Fitting a nanobody to a bacterial methyltransferase domain

A protein surface that mixes greasy side chains with polar groups sets a binder two tasks at once. The binder has to cover the hydrocarbon closely, and it has to offer a partner to any polar group it takes away from water. The site here is such a surface, built from helices and loops on a 6-O-methylguanine DNA methyltransferase (DNA binding domain subfamily) from Gammaproteobacteria.

The target sequence is: MVAVELKQMIWQIVALIPEGKVATYGQVAKLCGYPGYARYVGQTLKQLPKDTLLPWHRVINAKGKIAFPVNTQAFQSQAMRLHDEGVKVIAGSISLKQYAWDGIVSEP

The binder is a nanobody, which starts as: DVQLQESGGGLVQAGGSLRLSCAASGSISSFFMIGWWRQAPGKEREFVARIFKPESTRLADSVKGRFTISIDSAENTLALQMNRLKPEDTAVYYCFAIESGLYWGQGTQVTVSS

The two are predicted to dock like this:
Amino acid sequence: MVAVELKQMIWQIVALIPEGKVATYGQVAKLCGYPGYARYVGQTLKQLPKDTLLPWHRVINAKGKIAFPVNTQAFQSQAMRLHDEGVKVIAGSISLKQYAWDGIVSEP
Amino acid sequence: DVQLQESGGGLVQAGGSLRLSCAASGSISSFFMIGWWRQAPGKEREFVARIFKPESTRLADSVKGRFTISIDSAENTLALQMNRLKPEDTAVYYCFAIESGLYWGQGTQVTVSS
């Protein structure tokens, strides 16, 4: 079933995001072969158990922002996890130029 | 570490065809995912096609009906058959794979003239 395959692909790709790097929901969707499915990626990650070891905190929106509302524990948890990995979070924003996962850019 | 090497790029007239190949270190049949992305000048890299194991294929809407992706297990290569090429298909085409990590080839230039 397409939904089961896509969920598995999302999990595997998110698991590969290196510590200290971030990816956008749209980037994860494109890597799965489903450009335009950013919302589905977000929904899939929201369904993860609270004790998951999957690094969901490394996925942010296309504006470089944490997608949770600022006044929530989810926002604070994601910001803290990113900070602990050396990713600067300033007013909920992360520099995609500095921290975006480079797996898609040209050769070093 | 997986090493990927593309070949088969070149200059072709609009309406023509090209076949790209990607040679891999290690058995392609064991990879979790393998496929193609492309990057036109001044644009972000975009998804073209991939095979998700065991045999689930997906192509971008812009190339459906014109491009075909396949694995040649005997040669241990991934192929992209590109038909009815258009100038907007002009790009560097990259092979990518997911196995123990995310791996990219060096890219091969495809230029489609009008």
């Amino acid at each position: 079933m397409v939904a089961v395959e896509l969920k598995q692909m999302i999990w595997q790709i998110v698991a590969l995001i290196p510590e200290g790097k971030v990816a956008t929901y749209g980037q994860v969707a494109k890597l799965c072969g489903y450009p335009g499915y950013a919302r589905y990626v977000g929904q899939t990650l929201k369904q993860l158990p609270k004790d998951t070891l999957l690094p969901w905190h490394r996925v942010i929106n296309a504006k470089g922002k944490i997608a949770f509302p600022v006044n929530t524990q989810a926002f604070q948890s994601q910001a803290m996890r990113l900070h602990d990995e050396g990713v600067k979070v300033i007013a909920g924003s992360i520099s995609l130029k500095q921290y975006a996962w480079d797996g898609i850019v040209s050769e070093p | 570490d997986v090493q990927l090497q593309e070949s088969g790029g070149g200059l072709v007239q609009a309406g023509g065809s090209l076949r790209l190949s990607c040679a891999a270190s290690g058995s392609i049949s064991s990879f979790f995912m393998i496929g193609w992305w492309r990057q036109a000048p001044g644009k972000e890299r975009e998804f073209v096609a991939r095979i998700f194991k065991p045999e689930s294929t997906r192509l971008a809407d812009s190339v459906k009906g014109r491009f075909t992706i396949s694995i040649d297990s005997a040669e241990n290569t991934l192929a992209l058959q590109m038909n009815r090429l258009k100038p907007e298909d002009t790009a560097v085409y990259y092979c990518f794979a997911i196995e123990s990590g995310l791996y990219w080839g060096q890219g091969t230039q495809v230029t489609v003239s009008s």

Residues are numbered sequentially along each chain, not by an antibody scheme. All structures and outcomes here are computed, not measured. Each trial modifies the parent sequence, meaning the best design up to that point.

The first trial is Arg58→Leu in the binder's CDR2 loop. The arginine lies against the target's Gly33 and Tyr34 and hydrogen bonds to the Gly33 backbone. The variant comes out far behind in the prediction, with no reliable bound arrangement. Leucine's side chain cannot donate a hydrogen bond, so it probably leaves this target loop without an anchor.

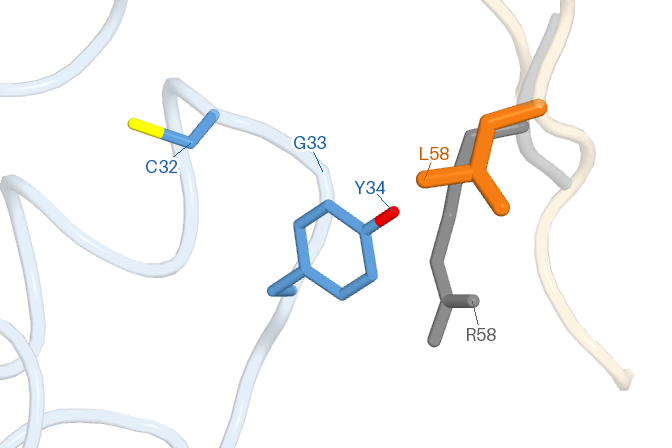
Arg58→Leu, with the old side chain in gray, the new one in orange, and target residues Cys32, Gly33 and Tyr34 in blue. Dashes in these pictures mark polar contacts in a single prediction; the text follows the consensus of the predictions, so the two can differ.

The second trial combines Phe52→Leu, Ser56→Phe and Ile98→Phe. Phe52 touches the target's Glu5 and Met9, Ser56 hydrogen bonds to that glutamate, and Ile98 meets target Ile13. This design ranks far lower, and its position on the target is uncertain. Losing the serine hydroxyl or crowding the helix with new rings could be responsible, but the effects cannot be separated.

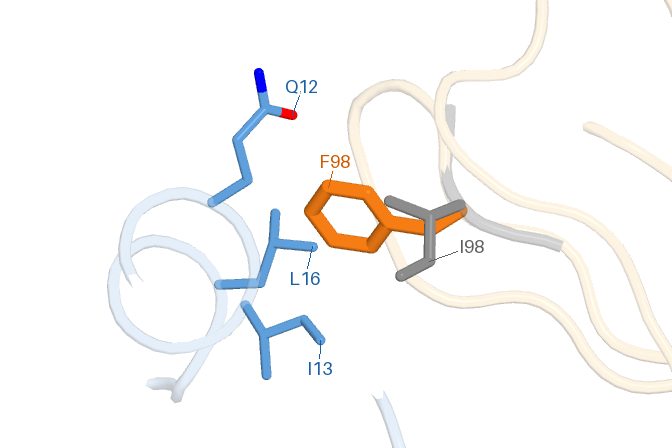
Ile98→Phe beside target residues Gln12, Ile13 and Leu16.

Next comes Phe52→Tyr, which adds a hydroxyl to the ring resting on target Glu5 and Met9. The modelled interaction gets stronger, and Tyr52 joins the parent sequence. The tyrosine keeps both contacts while also touching and hydrogen bonding to target Gln12. The binder's Phe32 gains contact with target Ile13 and Leu16 as well. Tyrosine seems to suit this mixed helix face, offering a ring to the methionine and a polar tip to the glutamine.

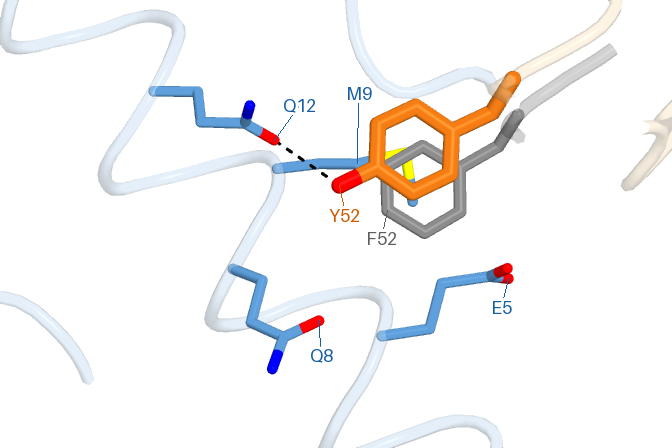
Phe52→Tyr with the target's Glu5, Gln8, Met9 and Gln12.

Arg50→Lys alters a CDR2 residue that leans on target Met9 and hydrogen bonds to the backbone of target Cys32. The substitution is predicted to be very harmful, and no convincing complex emerges. Since lysine preserves the positive charge, the likely loss is arginine's longer reach and its flat guanidinium group, with its several hydrogen bond donors.

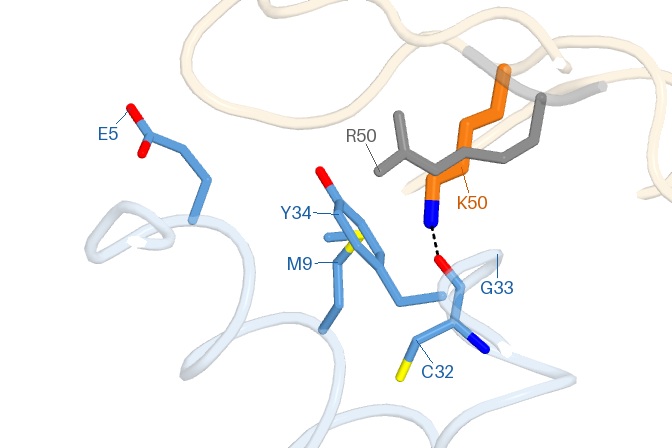
Arg50→Lys near target Met9, Cys32, Gly33 and Tyr34.

The fifth trial makes Met33→Leu, Tyr52→Phe and Glu99→Arg. Met33 sits on target Met9, Tyr52 holds its bond to target Gln12, and Glu99 only grazes target Leu16. The combination falls far behind in the prediction and cannot be placed with confidence. Removing the tyrosine hydroxyl plausibly contributes, though the other changes may too.

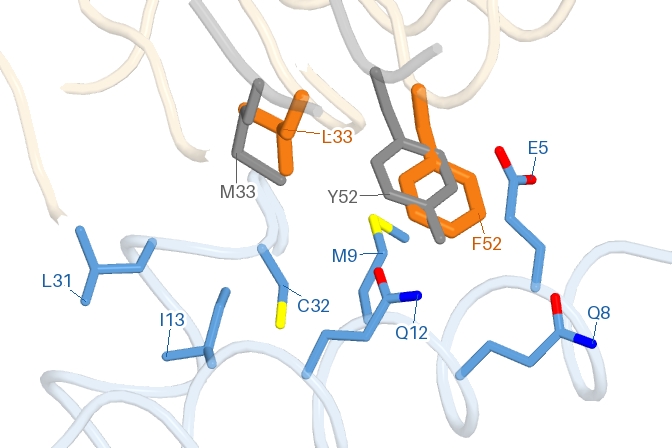
Tyr52→Phe and Met33→Leu among target residues including Met9, Gln12 and Leu31.

Lys53→Gln, Phe96→Leu and Leu102→Ile arrive together. Lys53 has no lasting contact, Phe96 brushes target Leu31, and Leu102, in CDR3, touches target Leu31 and Trp101. The design ranks far higher, and all three substitutions are carried forward.

Ile102 keeps the leucine's partners and adds target Gly103 and Ile104, while Gln53 and Leu96 remain as peripheral as their predecessors. Elsewhere, binder Trp37 picks up target Val105, and binder Ile98 lets go of target Ile13. Isoleucine branches closer to the backbone than leucine and may fit this hydrophobic loop better, but the gain belongs to the three changes as a group.

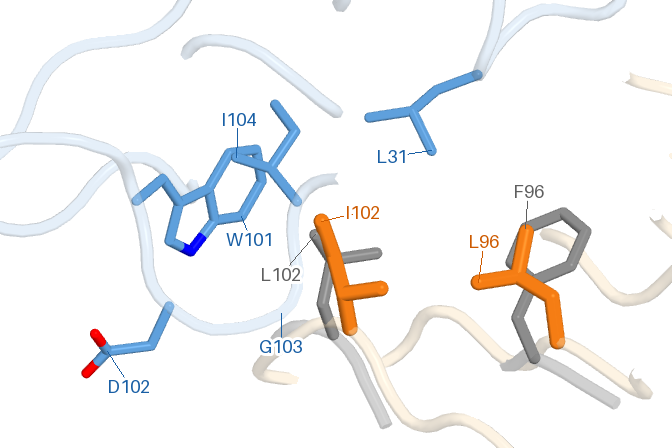
Leu102→Ile and Phe96→Leu with target Leu31 and the stretch from Trp101 to Ile104.

Phe32→Leu replaces a CDR1 ring that spans target Gln12, Ile13 and Leu16. It is predicted to be harmless but no real improvement, so the parent sequence keeps phenylalanine. Leucine reaches only Gln12, while binder Met33 gains a contact with target Leu31. That gain may compensate, or the ring's extra contacts may simply be worth little.

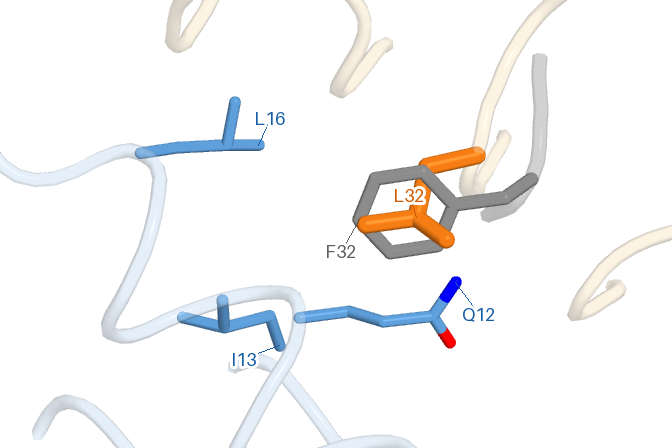
Phe32→Leu facing the target's Gln12, Ile13 and Leu16.

Gly101→Lys puts a charged side chain at a CDR3 position with no persistent target contact. The variant comes out ahead in the prediction and becomes the parent sequence. The lysine finds no steady partner either, so contacts do not explain the gain. A less flexible loop or a longer-range charge effect is possible.

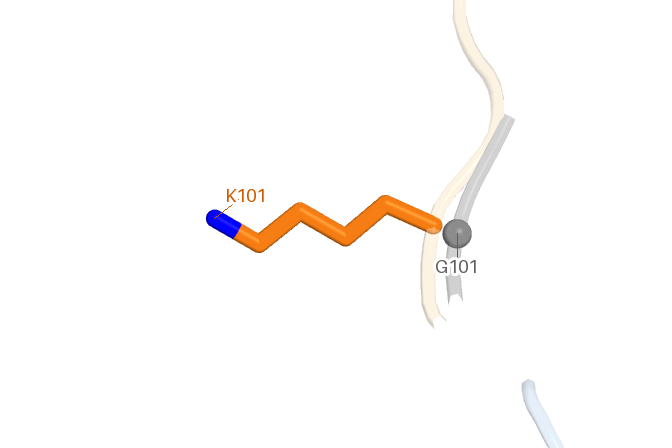
Gly101→Lys, with no target residue close enough to be drawn.

The ninth trial makes Tyr52→Phe alone, at the residue touching target Glu5, Met9 and Gln12. The modelled interaction gets much weaker. Phenylalanine still meets Met9 and Gln12 but loses the hydrogen bond and the Glu5 contact. Binder Met33 also parts from target Met9, and binder Trp37 from target Lys30 and Val105. The hydroxyl therefore appears to help seat the nanobody well beyond its immediate neighborhood.

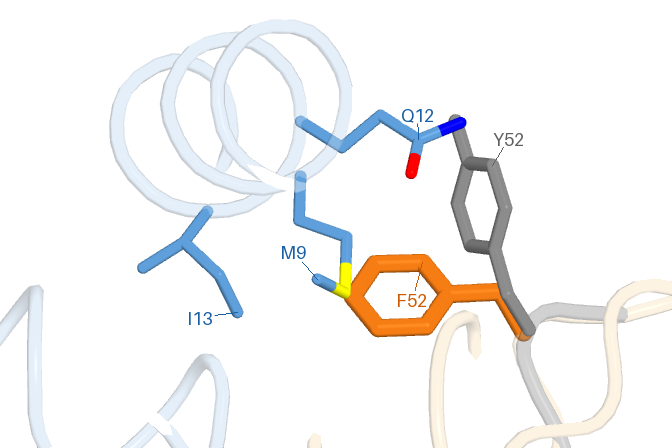
Tyr52→Phe alongside target Met9, Gln12 and Ile13.

Ile102→Val trims one carbon from a side chain that, in the current parent sequence, rests on target Trp101, Gly103 and Ile104. The variant ranks lower. Valine holds the first two but loses Ile104, although binder Ile98 regains target Ile13. Both side chains branch at the same point, which suggests that isoleucine's extra length matters.

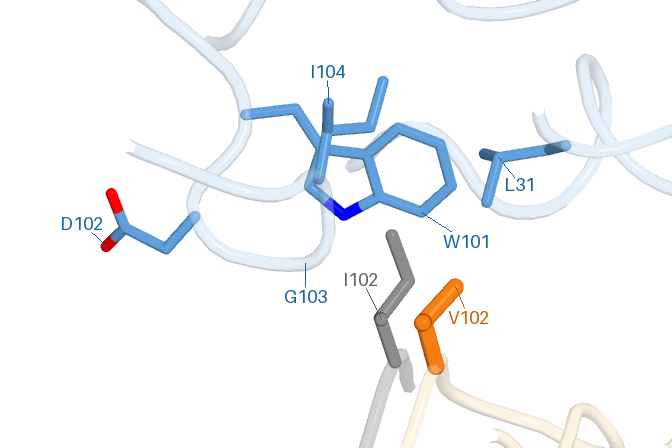
Ile102→Val next to target Leu31, Trp101, Gly103 and Ile104.

The next trial joins Ser56→Trp, Arg58→Asn and Leu96→Gly. Ser56 and Arg58 hydrogen bond to the target's Glu5 and Gly33 backbone respectively, and Leu96 skims target Leu31. Together the changes are predicted to be very harmful, leaving no dependable model of the complex. Tryptophan may be too bulky to stand in for serine and asparagine too short for arginine, while glycine could loosen the base of CDR3.

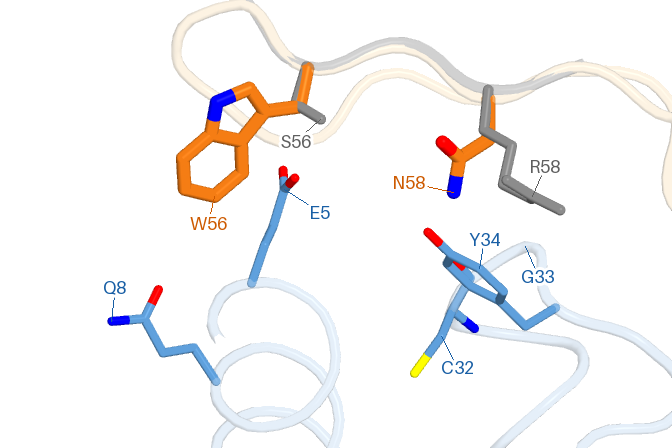
Ser56→Trp and Arg58→Asn with target Glu5, Gln8, Cys32, Gly33 and Tyr34.

Phe32→Tyr, Met33→Leu and Leu96→Phe follow. Phe32 covers target Gln12, Ile13 and Leu16, Met33 meets target Met9, and Leu96 lies just within reach of target Leu31. The result ranks far below the parent sequence, with no well-defined placement. As in the fifth trial, a branched leucine replaces a flexible methionine and may fit poorly, but neither trial isolates that change.

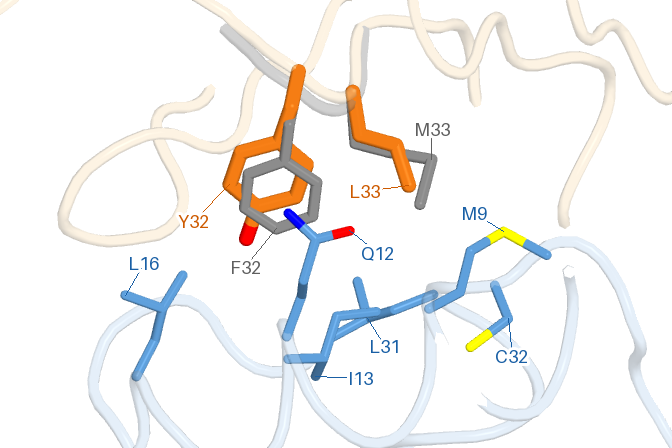
Phe32→Tyr and Met33→Leu near target Met9, Gln12, Ile13 and Leu16.

The thirteenth trial groups Met33→Ile, Arg50→Lys and Ile102→Ala. Met33 and Arg50 share target Met9, Arg50 also bonds to the target's Cys32 backbone, and Ile102 lies on the loop around target Gly103. The prediction puts this design far behind, without a trustworthy binding position. Lysine at 50 is already predicted to be harmful alone, and the small alanine probably sacrifices packing too.

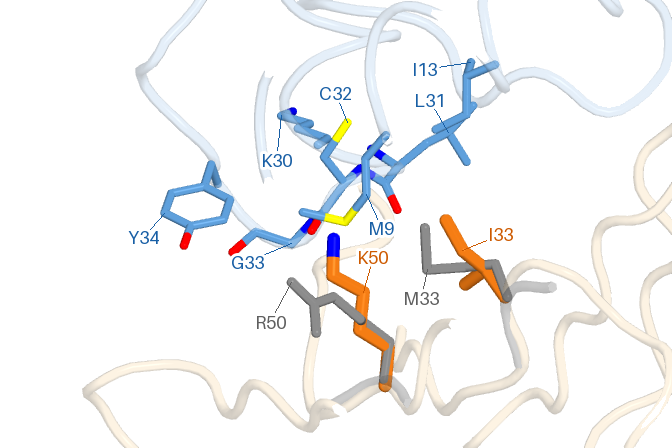
Arg50→Lys and Met33→Ile with target Met9, Ile13 and Lys30 through Tyr34.

Tyr52→Leu exchanges the ring and hydroxyl that engage target Glu5, Met9 and Gln12 for a shorter aliphatic group. A much weaker modelled interaction results. Leucine touches only Gln12, and the nanobody shifts. Its Phe32 leaves target Gln12 and Ile13, and its Met33 slides from target Met9 to Ile13. Target Trp101 gains a contact with binder Ile98 and a hydrogen bond with the backbone of binder Ser100, but these apparently cannot replace the tyrosine's hold on the helix.

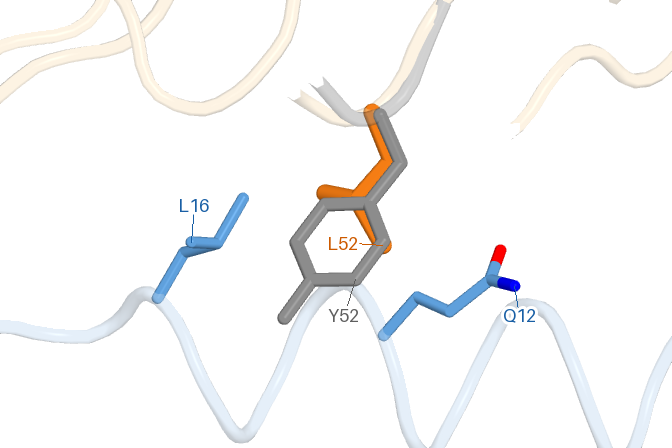
Tyr52→Leu with the target's Gln12 and Leu16.

Another trial combines Phe32→Leu, Tyr52→Phe and Glu99→Asp. The two rings share target Gln12 and between them span the helix from Glu5 to Leu16, which the binder's Glu99 just brushes. The design comes out far behind in the prediction. Leu32 misses target Ile13, Phe52 lacks the Gln12 hydrogen bond and Glu5 contact, and Asp99 stays marginal. Binder Met33 loses target Met9, and binder Trp37 and Arg45 lose target Val105. The resemblance to Tyr52→Phe alone points to the missing hydroxyl as a likely cause.

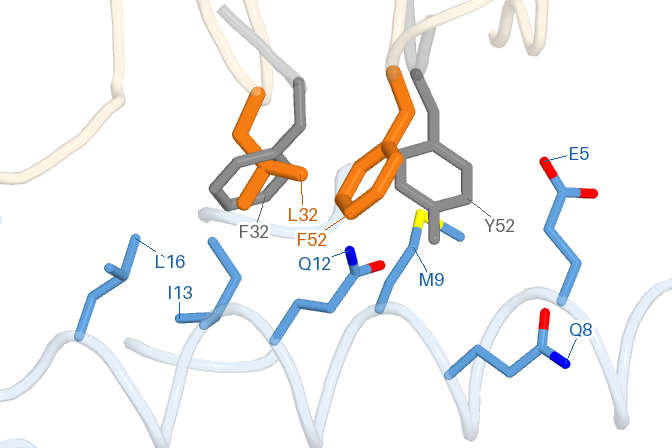
Tyr52→Phe and Phe32→Leu along target Glu5, Met9, Gln12, Ile13 and Leu16.

Ile102→Ser places a small polar residue where isoleucine contacts target Trp101, Gly103 and Ile104. It ranks far lower, and the bound arrangement becomes uncertain. Serine presumably offers too little hydrocarbon to cover this loop, consistent with the milder setback for valine.

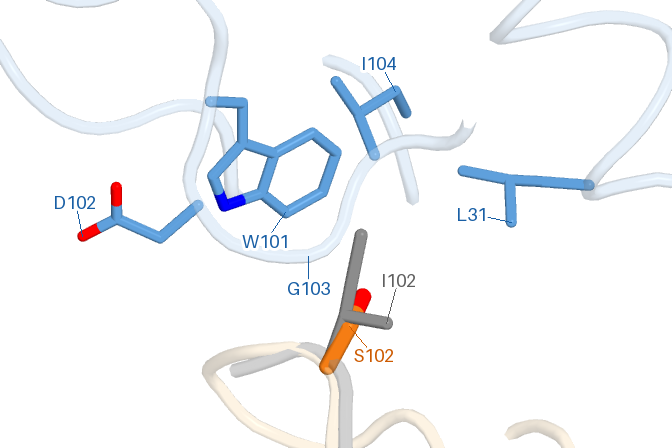
Ile102→Ser beside target Leu31, Trp101, Gly103 and Ile104.

Arg50→Asn substitutes a neutral amide for the side chain that touches target Met9 and bonds to the target's Cys32 backbone. This is predicted to be very harmful, with no credible fit to the target. Asparagine can donate hydrogen bonds but is probably too short here. Taken with lysine, it suggests that neither charge nor a donor suffices without arginine's reach and shape.

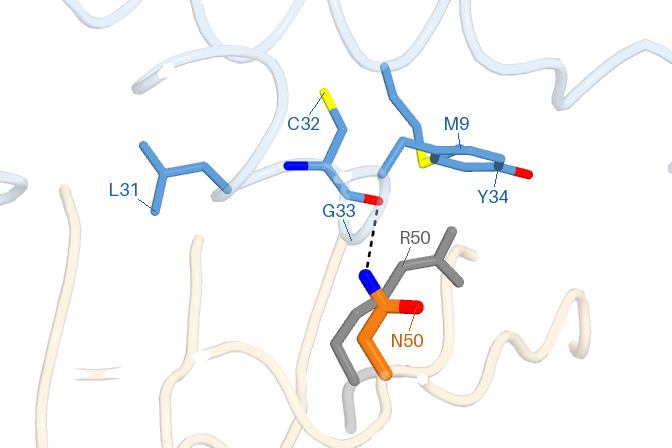
Arg50→Asn among target Met9, Leu31, Cys32, Gly33 and Tyr34.

The best design overall is the one from the eighth trial, carrying Phe52→Tyr, Lys53→Gln, Phe96→Leu, Gly101→Lys and Leu102→Ile. It ranks far higher than the start, and its interface is predicted with confidence.

Its sequence is: DVQLQESGGGLVQAGGSLRLSCAASGSISSFFMIGWWRQAPGKEREFVARIYQPESTRLADSVKGRFTISIDSAENTLALQMNRLKPEDTAVYYCLAIESKIYWGQGTQVTVSS

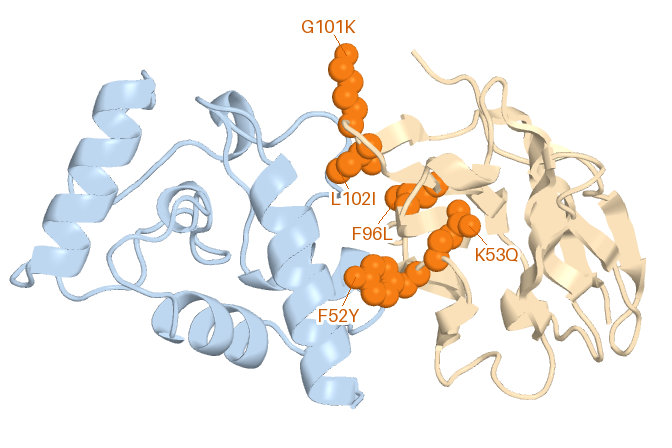
The whole final complex, with the target in pale blue, the binder in pale orange and the side chains that differ from the start as orange spheres.

The predictions favor a binder that pairs well-placed hydrogen bonds in CDR2 with hydrophobic packing in CDR3. Binder position 52 does best with tyrosine, whose ring covers target Met9 while its hydroxyl can bond to target Gln12. Positions 50 and 58 favor arginines that reach the target backbone at Cys32 and Gly33, where a helix gives way to a loop. Position 102 favors isoleucine against target Trp101, Gly103 and Ile104, and lysine at binder position 101 is predicted to help without a steady contact.

Binder Met33 and Ser56 are sensible to keep, although they change only in combination with other positions. The framework residues Trp37, Arg45, Phe47 and Trp104 also contact the target but remain untested, and binder position 32 tolerates leucine. What the predictions argue against is removing the hydroxyl at 52, shrinking 102 or making it polar, and replacing either arginine with something shorter, even when, as with lysine at 50, the charge stays the same.